Researcher: An isoleucine sits on a loop at this otherwise largely helical site. The target is the CAI-1 autoinducer sensor kinase/phosphatase CqsS from Planctomycetota, possibly just one domain.

Target sequence: MQPFAKPKRCVIADDVRASRKTVSAWLRQNEFECTEVEDGLLAWDAICEQPPDLLVTDLEMPNLCGLELLEKVRHAENEQIRQIPVLVMTSLRDGQTLNVVRSLGGSGLLHKPLDMQATLSVILNLVAGHDNIRSYSQCVGDAGSPIDGAISPTLRRLLKTVAKHESSG

Starting minibinder: GLTIKDKMMNSPRFRKLMKERMMAHADALPGIDFDNDEKLFRFVNKYQEIMINVFFTQEEIAELEREVQ

A model of the two together, with the target as the first chain:
């Protein structure tokens, strides 16, 4: 077994304290250093200051939502940032939102409430450089098609966040 | 470089459909100026991956891309 010479770093972005603290506690017990932030803009600042080995993010967050954060990460000029594994944690069950996350380059996705063993298994695989597409399948079930013509209530809220960002300039 | 996605984004059919679908959900798009196509599509292009995947299915995207090949 490989000795662990230095801790892996994770940025955890979630405005819900309970889930943020739970994931952070699990990761710290598994040799991660965690930076906990309450919104996507703070997450972006932390990522730019010192790129982590993993980003764990929720979708619904103030100031910069998880979809905007994921897009910023994947389009960053810094290649190290573009390559960060991004695990999305969400209570959403709609296939439309899950397909958007995948299309934007999310590395994995887990449904809340989180199971510790499943969560750690996915996280450790992502950090080890394994492409874990099974996370998406487990979260989506039969990778559902987007709902034609309708936007889910959650995706509408996320879209409002994106539109407010543009109008605020 | 003009990718297939770039050609799709500039096609009249895509632009018509995108605008129609965005207008149908105008309450989720506060501050968007639907009377100014240049400004509207500047917004769409800035957030293109979000906008495409919010308003179109993967099947529709594939069809629109085939139309510009």
């Amino acid at each position: 077994m490989q000795p662990f010479a230095k801790p892996k770093r994770c940025v955890i972005a979630d405005d819900v304290r309970a889930s943020r603290k739970t994931v952070s506690a699990w990761l710290r017990q598994n040799e991660f250093e965690c930076t906990e932030v309450e919104d996507g803009l703070l997450a972006w600042d932390a990522i730019c200051e010192q790129p982590p080995d993993l980003l764990v993010t929720d979708l619904e967050m103030p100031n910069l939502c998880g979809l905007e954060l994921l897009e910023k990460v994947r389009h960053a000029e810094n290649e190290q940032i573009r390559q960060i594994p991004v695990l999305v944690m969400t209570s959403l069950r709609d296939g439309q939102t899950l397909n958007v996350v995948r299309s934007l380059g999310g590395s994995g996705l887990l449904h809340k409430p989180l199971d510790m063993q499943a969560t750690l298994s996915v996280i450790l695989n992502l950090v080890a450089g394994h492409d874990n597409i099974r996370s998406y399948s487990q979260c989506v079930g039969d990778a559902g098609s987007p709902i034609d013509g309708a936007i889910s209530p959650t995706l509408r809220r996320l879209l409002k966040t994106v539109a407010k960002h543009e109008s605020s300039g | 470089g003009l990718t297939i996605k770039d050609k799709m984004m500039n096609s009249p059919r895509f632009r018509k459909l995108m605008k129609e679908r965005m207008m149908a959900h105008a309450d989720a798009l506060p501050g968007i100026d639907f009377d100014n196509d240049e400004k509207l599509f500047r917004f769409v292009n800035k957030y293109q991956e979000i906008m495409i995947n919010v308003f179109f299915t993967q099947e529709e995207i594939a069809e629109l891309e085939r139309e510009v090949q």

How do they meet?

Modeller: The binder's second helix and the following loop lie against the target's Ile151, that loop residue, and its helical stretch from Arg156 to Ala163. The third helix reaches across to the target's Glu71, Val100 and Leu104. All structures and outcomes here are computed predictions about the interface, not measurements.

Researcher: True or false: editing the binder's alanine 28 to histidine weakens predicted binding.

Modeller: True. Ala28 nestles against the target's Arg156 and Lys160, with a backbone hydrogen bond to Lys160. The variant has no reliable placement, perhaps because a ring cannot fit where the backbones come so close.

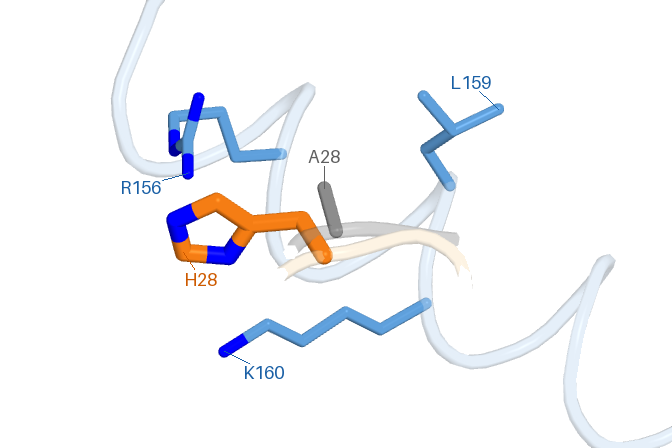
Alanine 28 to histidine, overlaid on the earlier pose, with the old side chain gray, the new one orange and the target's Arg156, Leu159 and Lys160 blue. Each close-up shows one of several predicted models, with close polar atoms joined by dashes; a bond that most other predictions lack is treated as absent in the text.

Researcher: Does tyrosine 47 to histidine strengthen predicted binding?

Modeller: Yes. Tyr47 only rests on the target's Val162. His47 keeps that contact and hydrogen bonds to the target's Glu71 and Glu166, so a compact polar ring seems to suit this acidic spot. Although the binder's Gln58 loses its bond to the target's Ser103, this becomes the working design.

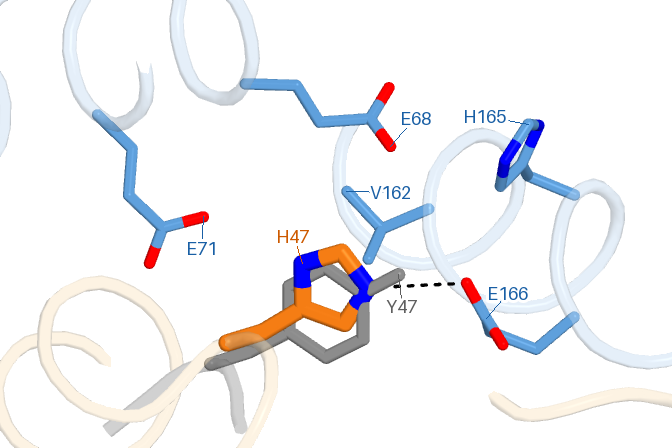
Tyrosine 47 to histidine, with the target's Glu71, Val162 and Glu166.

Researcher: What's the likely effect of proline 30 to glutamine?

Modeller: Likely no real change in binding. Pro30 touches the target's Lys160, Ala163 and Lys164, whereas glutamine makes no lasting contact and the binder's Ala28 loses its backbone bond. The contacts don't explain why this costs so little. Proline stays.

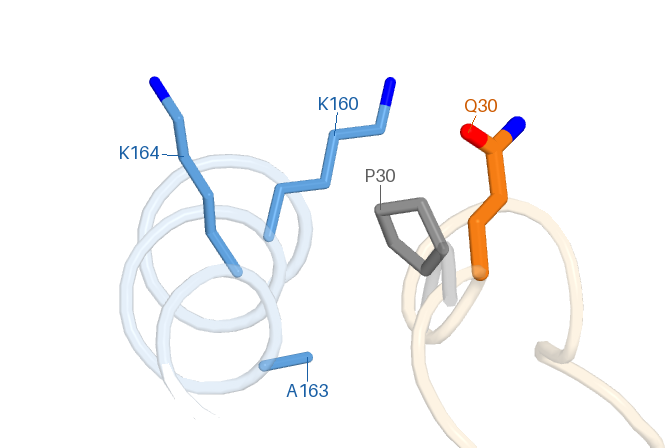
Proline 30 to glutamine, with the target's Lys160, Ala163 and Lys164.

Researcher: Which way does affinity move with proline 30 to phenylalanine plus phenylalanine 43 to arginine?

Modeller: Sharply downward in the prediction, with no dependable pose. Phe43 covers the target's Val162, Ala163 and Glu166, a partly nonpolar patch that may not suit arginine. A bulky ring replacing the loop's proline could also be responsible.

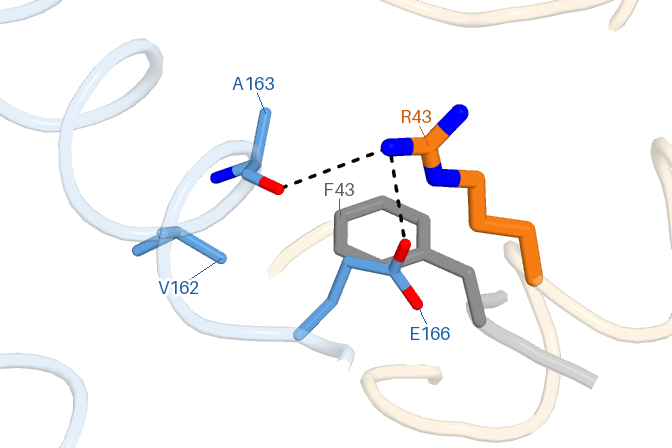
Phenylalanine 43 to arginine, with the target's Val162, Ala163 and Glu166.

Researcher: Is the leucine 29 to aspartate variant going to bind worse?

Modeller: Yes, far worse by prediction, and it finds no convincing position. The binder's Leu29 leans on the target's Leu159, and aspartate would presumably bury a charge against that greasy side chain.

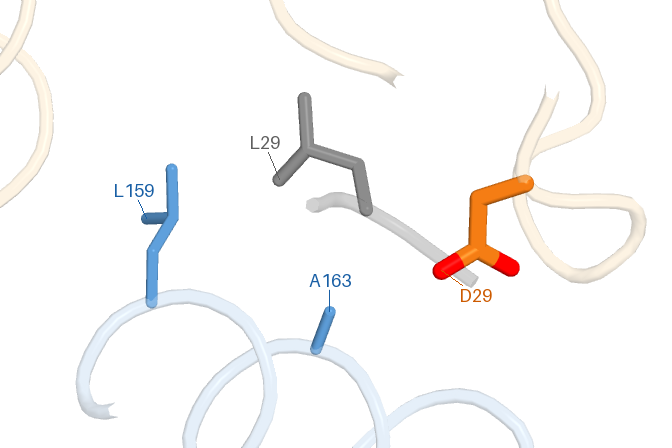
Leucine 29 to aspartate, overlaid on the earlier pose, with the target's Leu159 and Ala163.

Researcher: True or false: phenylalanine 43 to tyrosine makes a weaker binder.

Modeller: True, it is predicted to be weaker. The ring still covers the target's Val162, Ala163 and Glu166, and the binder's His25 even gains a bond to the target's Gly149 backbone. Those contacts don't account for the loss, though the added hydroxyl may be awkward to accommodate.

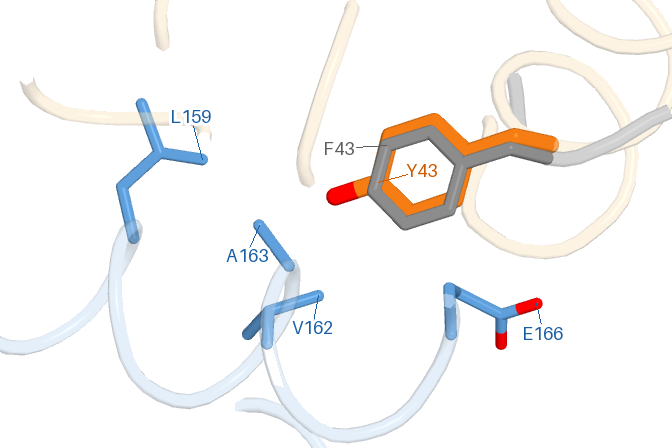
Phenylalanine 43 to tyrosine, with the target's Leu159, Val162, Ala163 and Glu166.

Researcher: Does histidine 25 to tyrosine, together with asparagine 53 to tyrosine, strengthen binding?

Modeller: Yes, the predicted binding strengthens. His25 rests on the target's Ile151, while Tyr25 also hydrogen bonds to its backbone and reaches Ala150 and Arg156. Tyr53 lies against the target's Val100 and Ser103, which Asn53 only grazes. The binder's Gln58 regains its bond to Ser103, though its Asp27 loses a salt bridge to Arg156. Either larger ring could be helping, and both join the working design.

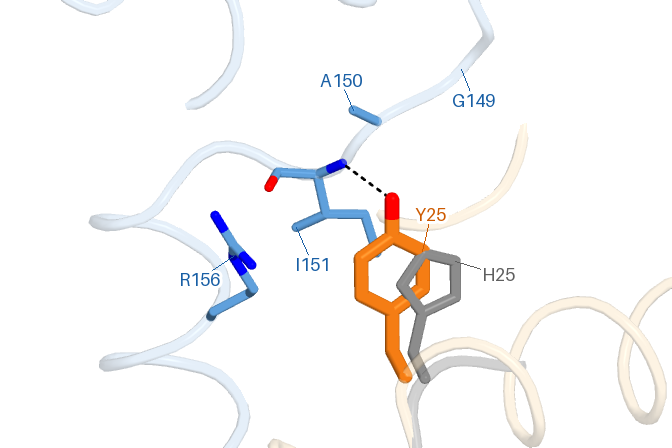
Histidine 25 to tyrosine, with the target's Ala150, Ile151 and Arg156.

Researcher: What's the likely effect of phenylalanine 43 to proline?

Modeller: Likely a large loss in binding, with no trustworthy pose. Proline removes the ring from the target's Val162, Ala163 and Glu166. It also lacks the backbone hydrogen a helix needs, so it may distort the binder's third helix.

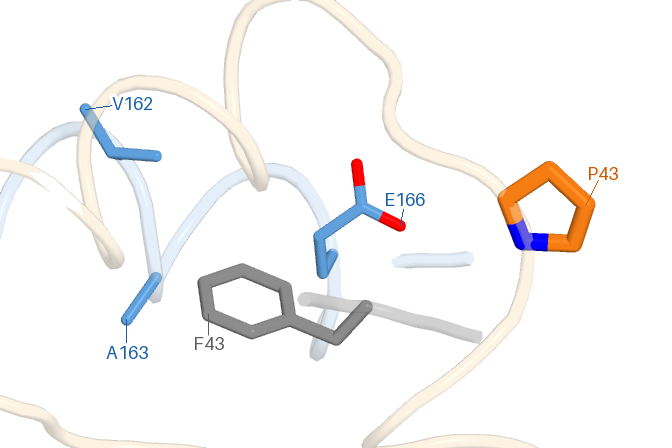
Phenylalanine 43 to proline, overlaid on the earlier pose, with the target's Val162, Ala163 and Glu166.

Researcher: Which way does affinity move with glutamate 59 to alanine?

Modeller: Predicted affinity stays put. Neither side chain keeps contact with the target from this spot in the binder's fourth helix, so the charge seems to matter little. Glutamate stays.

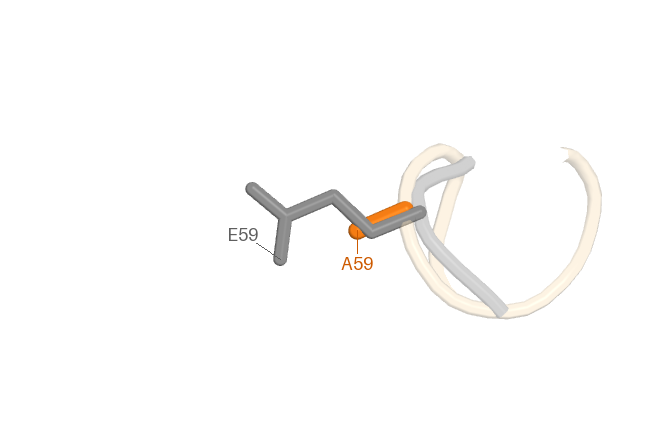
Glutamate 59 to alanine, with no target residue near enough to draw.

Researcher: Is a variant with phenylalanine 43 to leucine and glutamine 48 to phenylalanine going to bind worse?

Modeller: Yes, it is expected to bind worse. Leu43 keeps the target's Glu166 but loses Val162 and Ala163, and the binder's Pro30, Glu49 and Val54 each shed a contact. Phe48, like glutamine, only brushes the target's Glu71. Reduced coverage at position 43 is a plausible cause, but this step can't separate the edits.

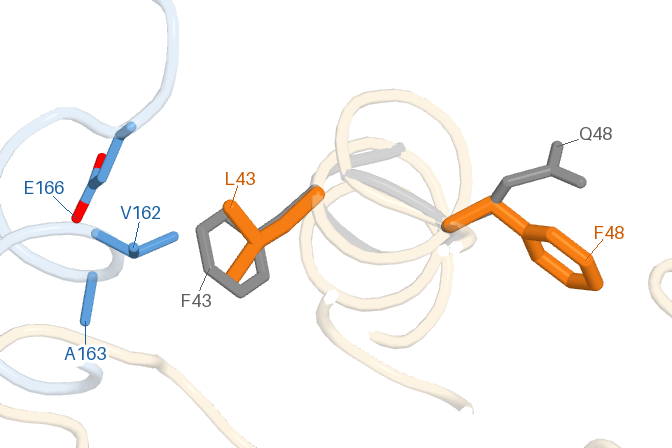
Phenylalanine 43 to leucine and glutamine 48 to phenylalanine, with the target's Val162, Ala163 and Glu166.

Researcher: True or false: isoleucine 52 to valine makes a weaker binder.

Modeller: False; predicted binding barely shifts. This third-helix position has no persistent target contact with either residue, so trimming one carbon probably goes unnoticed. Isoleucine stays.

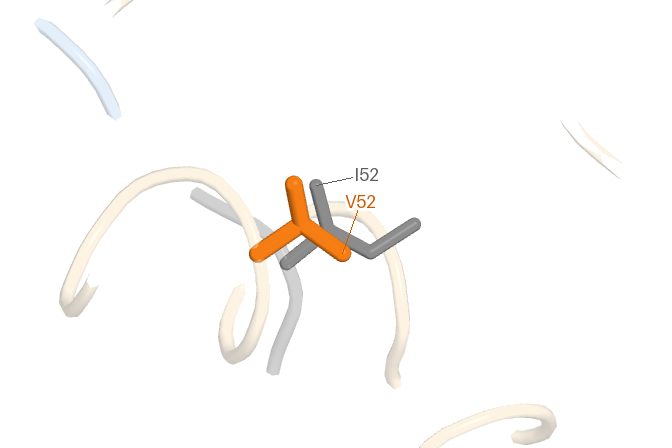
Isoleucine 52 to valine, with no target residue near enough to draw.

Researcher: Does methionine 51 to isoleucine strengthen binding?

Modeller: Yes, in the prediction, and it enters the working design. Both residues merely skim the target's Leu159, so the effect looks indirect, perhaps a branched side chain reseating the third helix. The binder's Glu49 gains packing and a backbone hydrogen bond with the target's Ser103. However, it also nears the like-charged Glu71, and the binder's Tyr25, Glu49 and Ile50 each lose a contact.

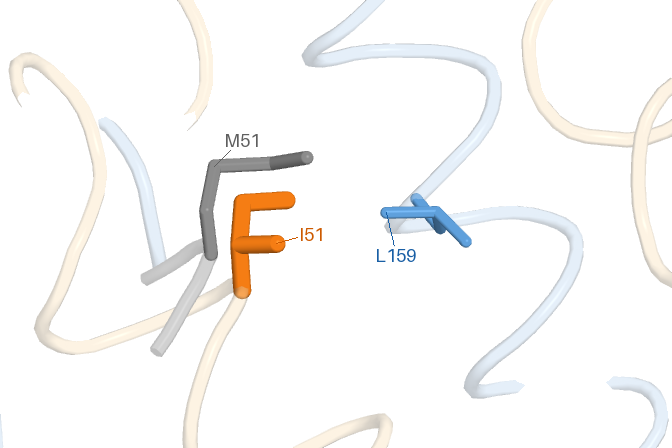
Methionine 51 to isoleucine, with the target's Leu159.

Researcher: What's the likely effect of tyrosine 53 to asparagine?

Modeller: Likely a large loss in binding. Tyr53 spans the target's Asn99, Val100 and Ser103. Asparagine hydrogen bonds to Ser103 but gives up Asn99, while the binder's Glu49 loses Ser103 and its Ile50 loses Val100. This reversal isolates position 53, where a broad ring appears to be worth more than one polar bond.

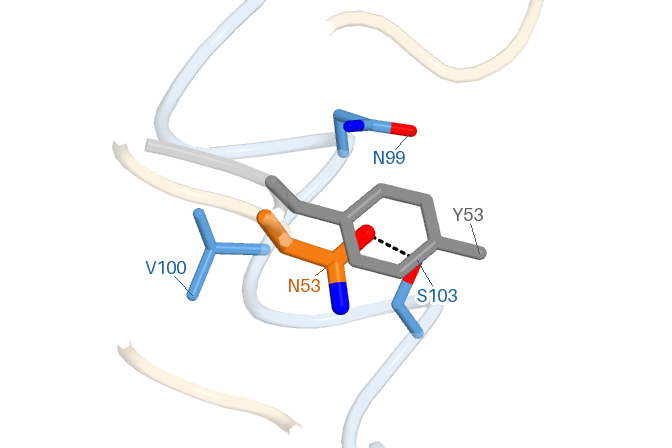
Tyrosine 53 to asparagine, with the target's Asn99, Val100 and Ser103.

Researcher: Which way does affinity move with alanine 26 to proline?

Modeller: Steeply downward by prediction, leaving no credible pose. Ala26 has no steady hold on the target, so proline probably acts by disrupting the binder's second helix, which positions Tyr25 and Ala28.

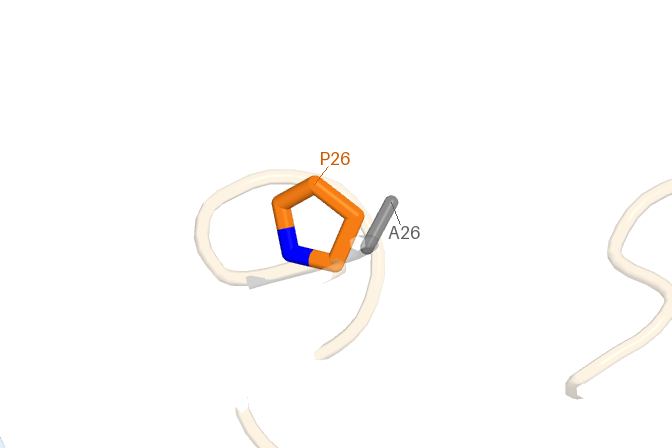
Alanine 26 to proline, overlaid on the earlier pose, with no target residue near enough to draw.

Researcher: Is a variant with tyrosine 25 to phenylalanine and glutamate 49 to alanine going to bind worse?

Modeller: Yes, much worse, as modelled. Phe25 lies along the target's Gly149 to Ile151 but loses Arg156 and, lacking a hydroxyl, the Ile151 backbone bond. Ala49 keeps the target's Leu104 but loses hydrogen bonds to His75 and Ser103. The binder's Tyr53 and Gln58 also let go of the target's Asn99. Restoring the binder's Asp27 salt bridge doesn't compensate, and either edit could be responsible.

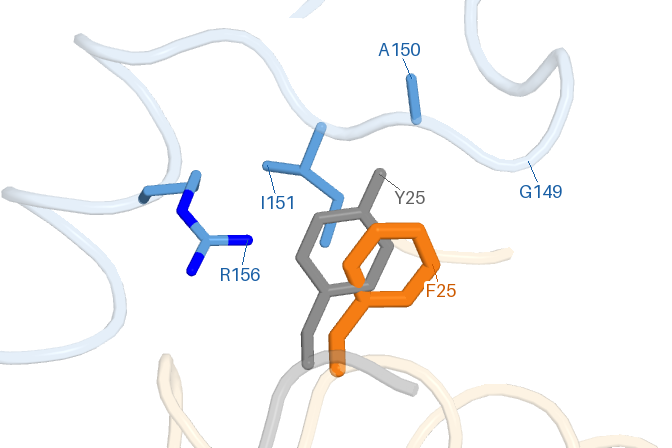
Tyrosine 25 to phenylalanine, with the target's Gly149, Ala150, Ile151 and Arg156.

Researcher: True or false: tyrosine 25 to histidine plus valine 54 to alanine makes a weaker binder.

Modeller: False; computed binding hardly changes. His25 trades the bond to the target's Ile151 backbone for bonds to Gly149 and Arg156, and the binder's Asp27 salt bridge returns. Ala54 keeps the target's Leu155 and gains Leu159, but loses Ile151 and a backbone bond to Gln96. The binder's Leu29 also leaves Leu159. Gains and losses may cancel, and neither edit is kept.

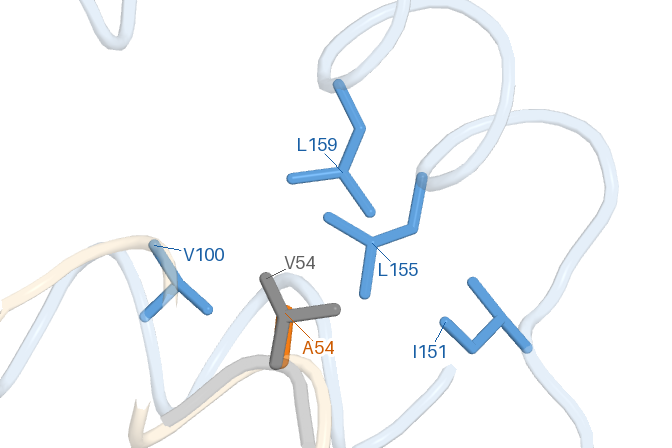
Valine 54 to alanine, with the target's Val100, Ile151, Leu155 and Leu159.

Researcher: Does aspartate 27 to tyrosine, with proline 30 to valine, strengthen binding?

Modeller: No, predicted binding gets far weaker, with no well-defined pose. The binder's Asp27 just grazes the target's Lys160, and its Pro30 rests on Lys160 and Lys164. Losing an acid near these lysines or reshaping the loop might hurt, though glutamine at position 30 is tolerated earlier.

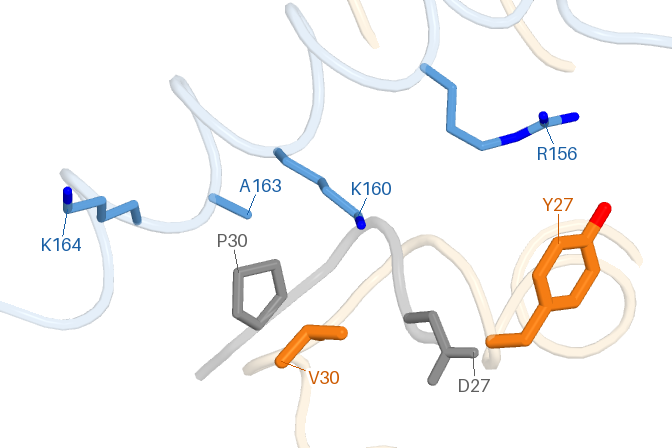
Aspartate 27 to tyrosine and proline 30 to valine, with the target's Arg156, Lys160, Ala163 and Lys164.

Researcher: Which design comes out best?

Modeller: The one carrying Tyr25, His47, Ile51 and Tyr53. It is predicted to bind far better than the start, with a confidently modelled interface.

Final sequence: GLTIKDKMMNSPRFRKLMKERMMAYADALPGIDFDNDEKLFRFVNKHQEIIIYVFFTQEEIAELEREVQ

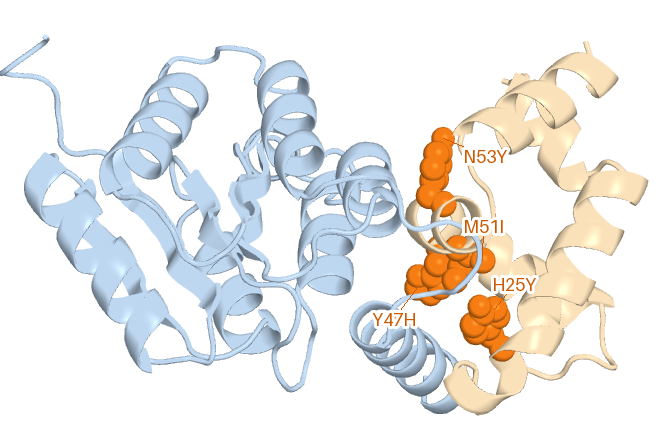
The final complex, with the target pale blue, the binder pale orange and the side chains that differ from the start as orange spheres.

Researcher: What does this target want from a binder?

Modeller: The predictions favor phenylalanine at binder position 43 over the target's Val162 and Ala163, and tyrosine at 53 across its Asn99, Val100 and Ser103. They favor histidine at 47 between the target's Glu71 and Glu166, a small residue at 28, leucine at 29 and isoleucine at 51. Position 25 seems to suit a ring that can hydrogen bond to the target's loop, though no step tests it alone.

Around these, the binder's Ile50, Val54 and Phe55 cover nonpolar target residues, its Lys46 pairs with the target's Glu166, and its Glu49 bonds to the target's His75 and Ser103. The predictions argue against proline at helical positions 26 and 43, even a hydroxyl added to Phe43, bulk at 28, an acid at 29 and a small polar residue at 53.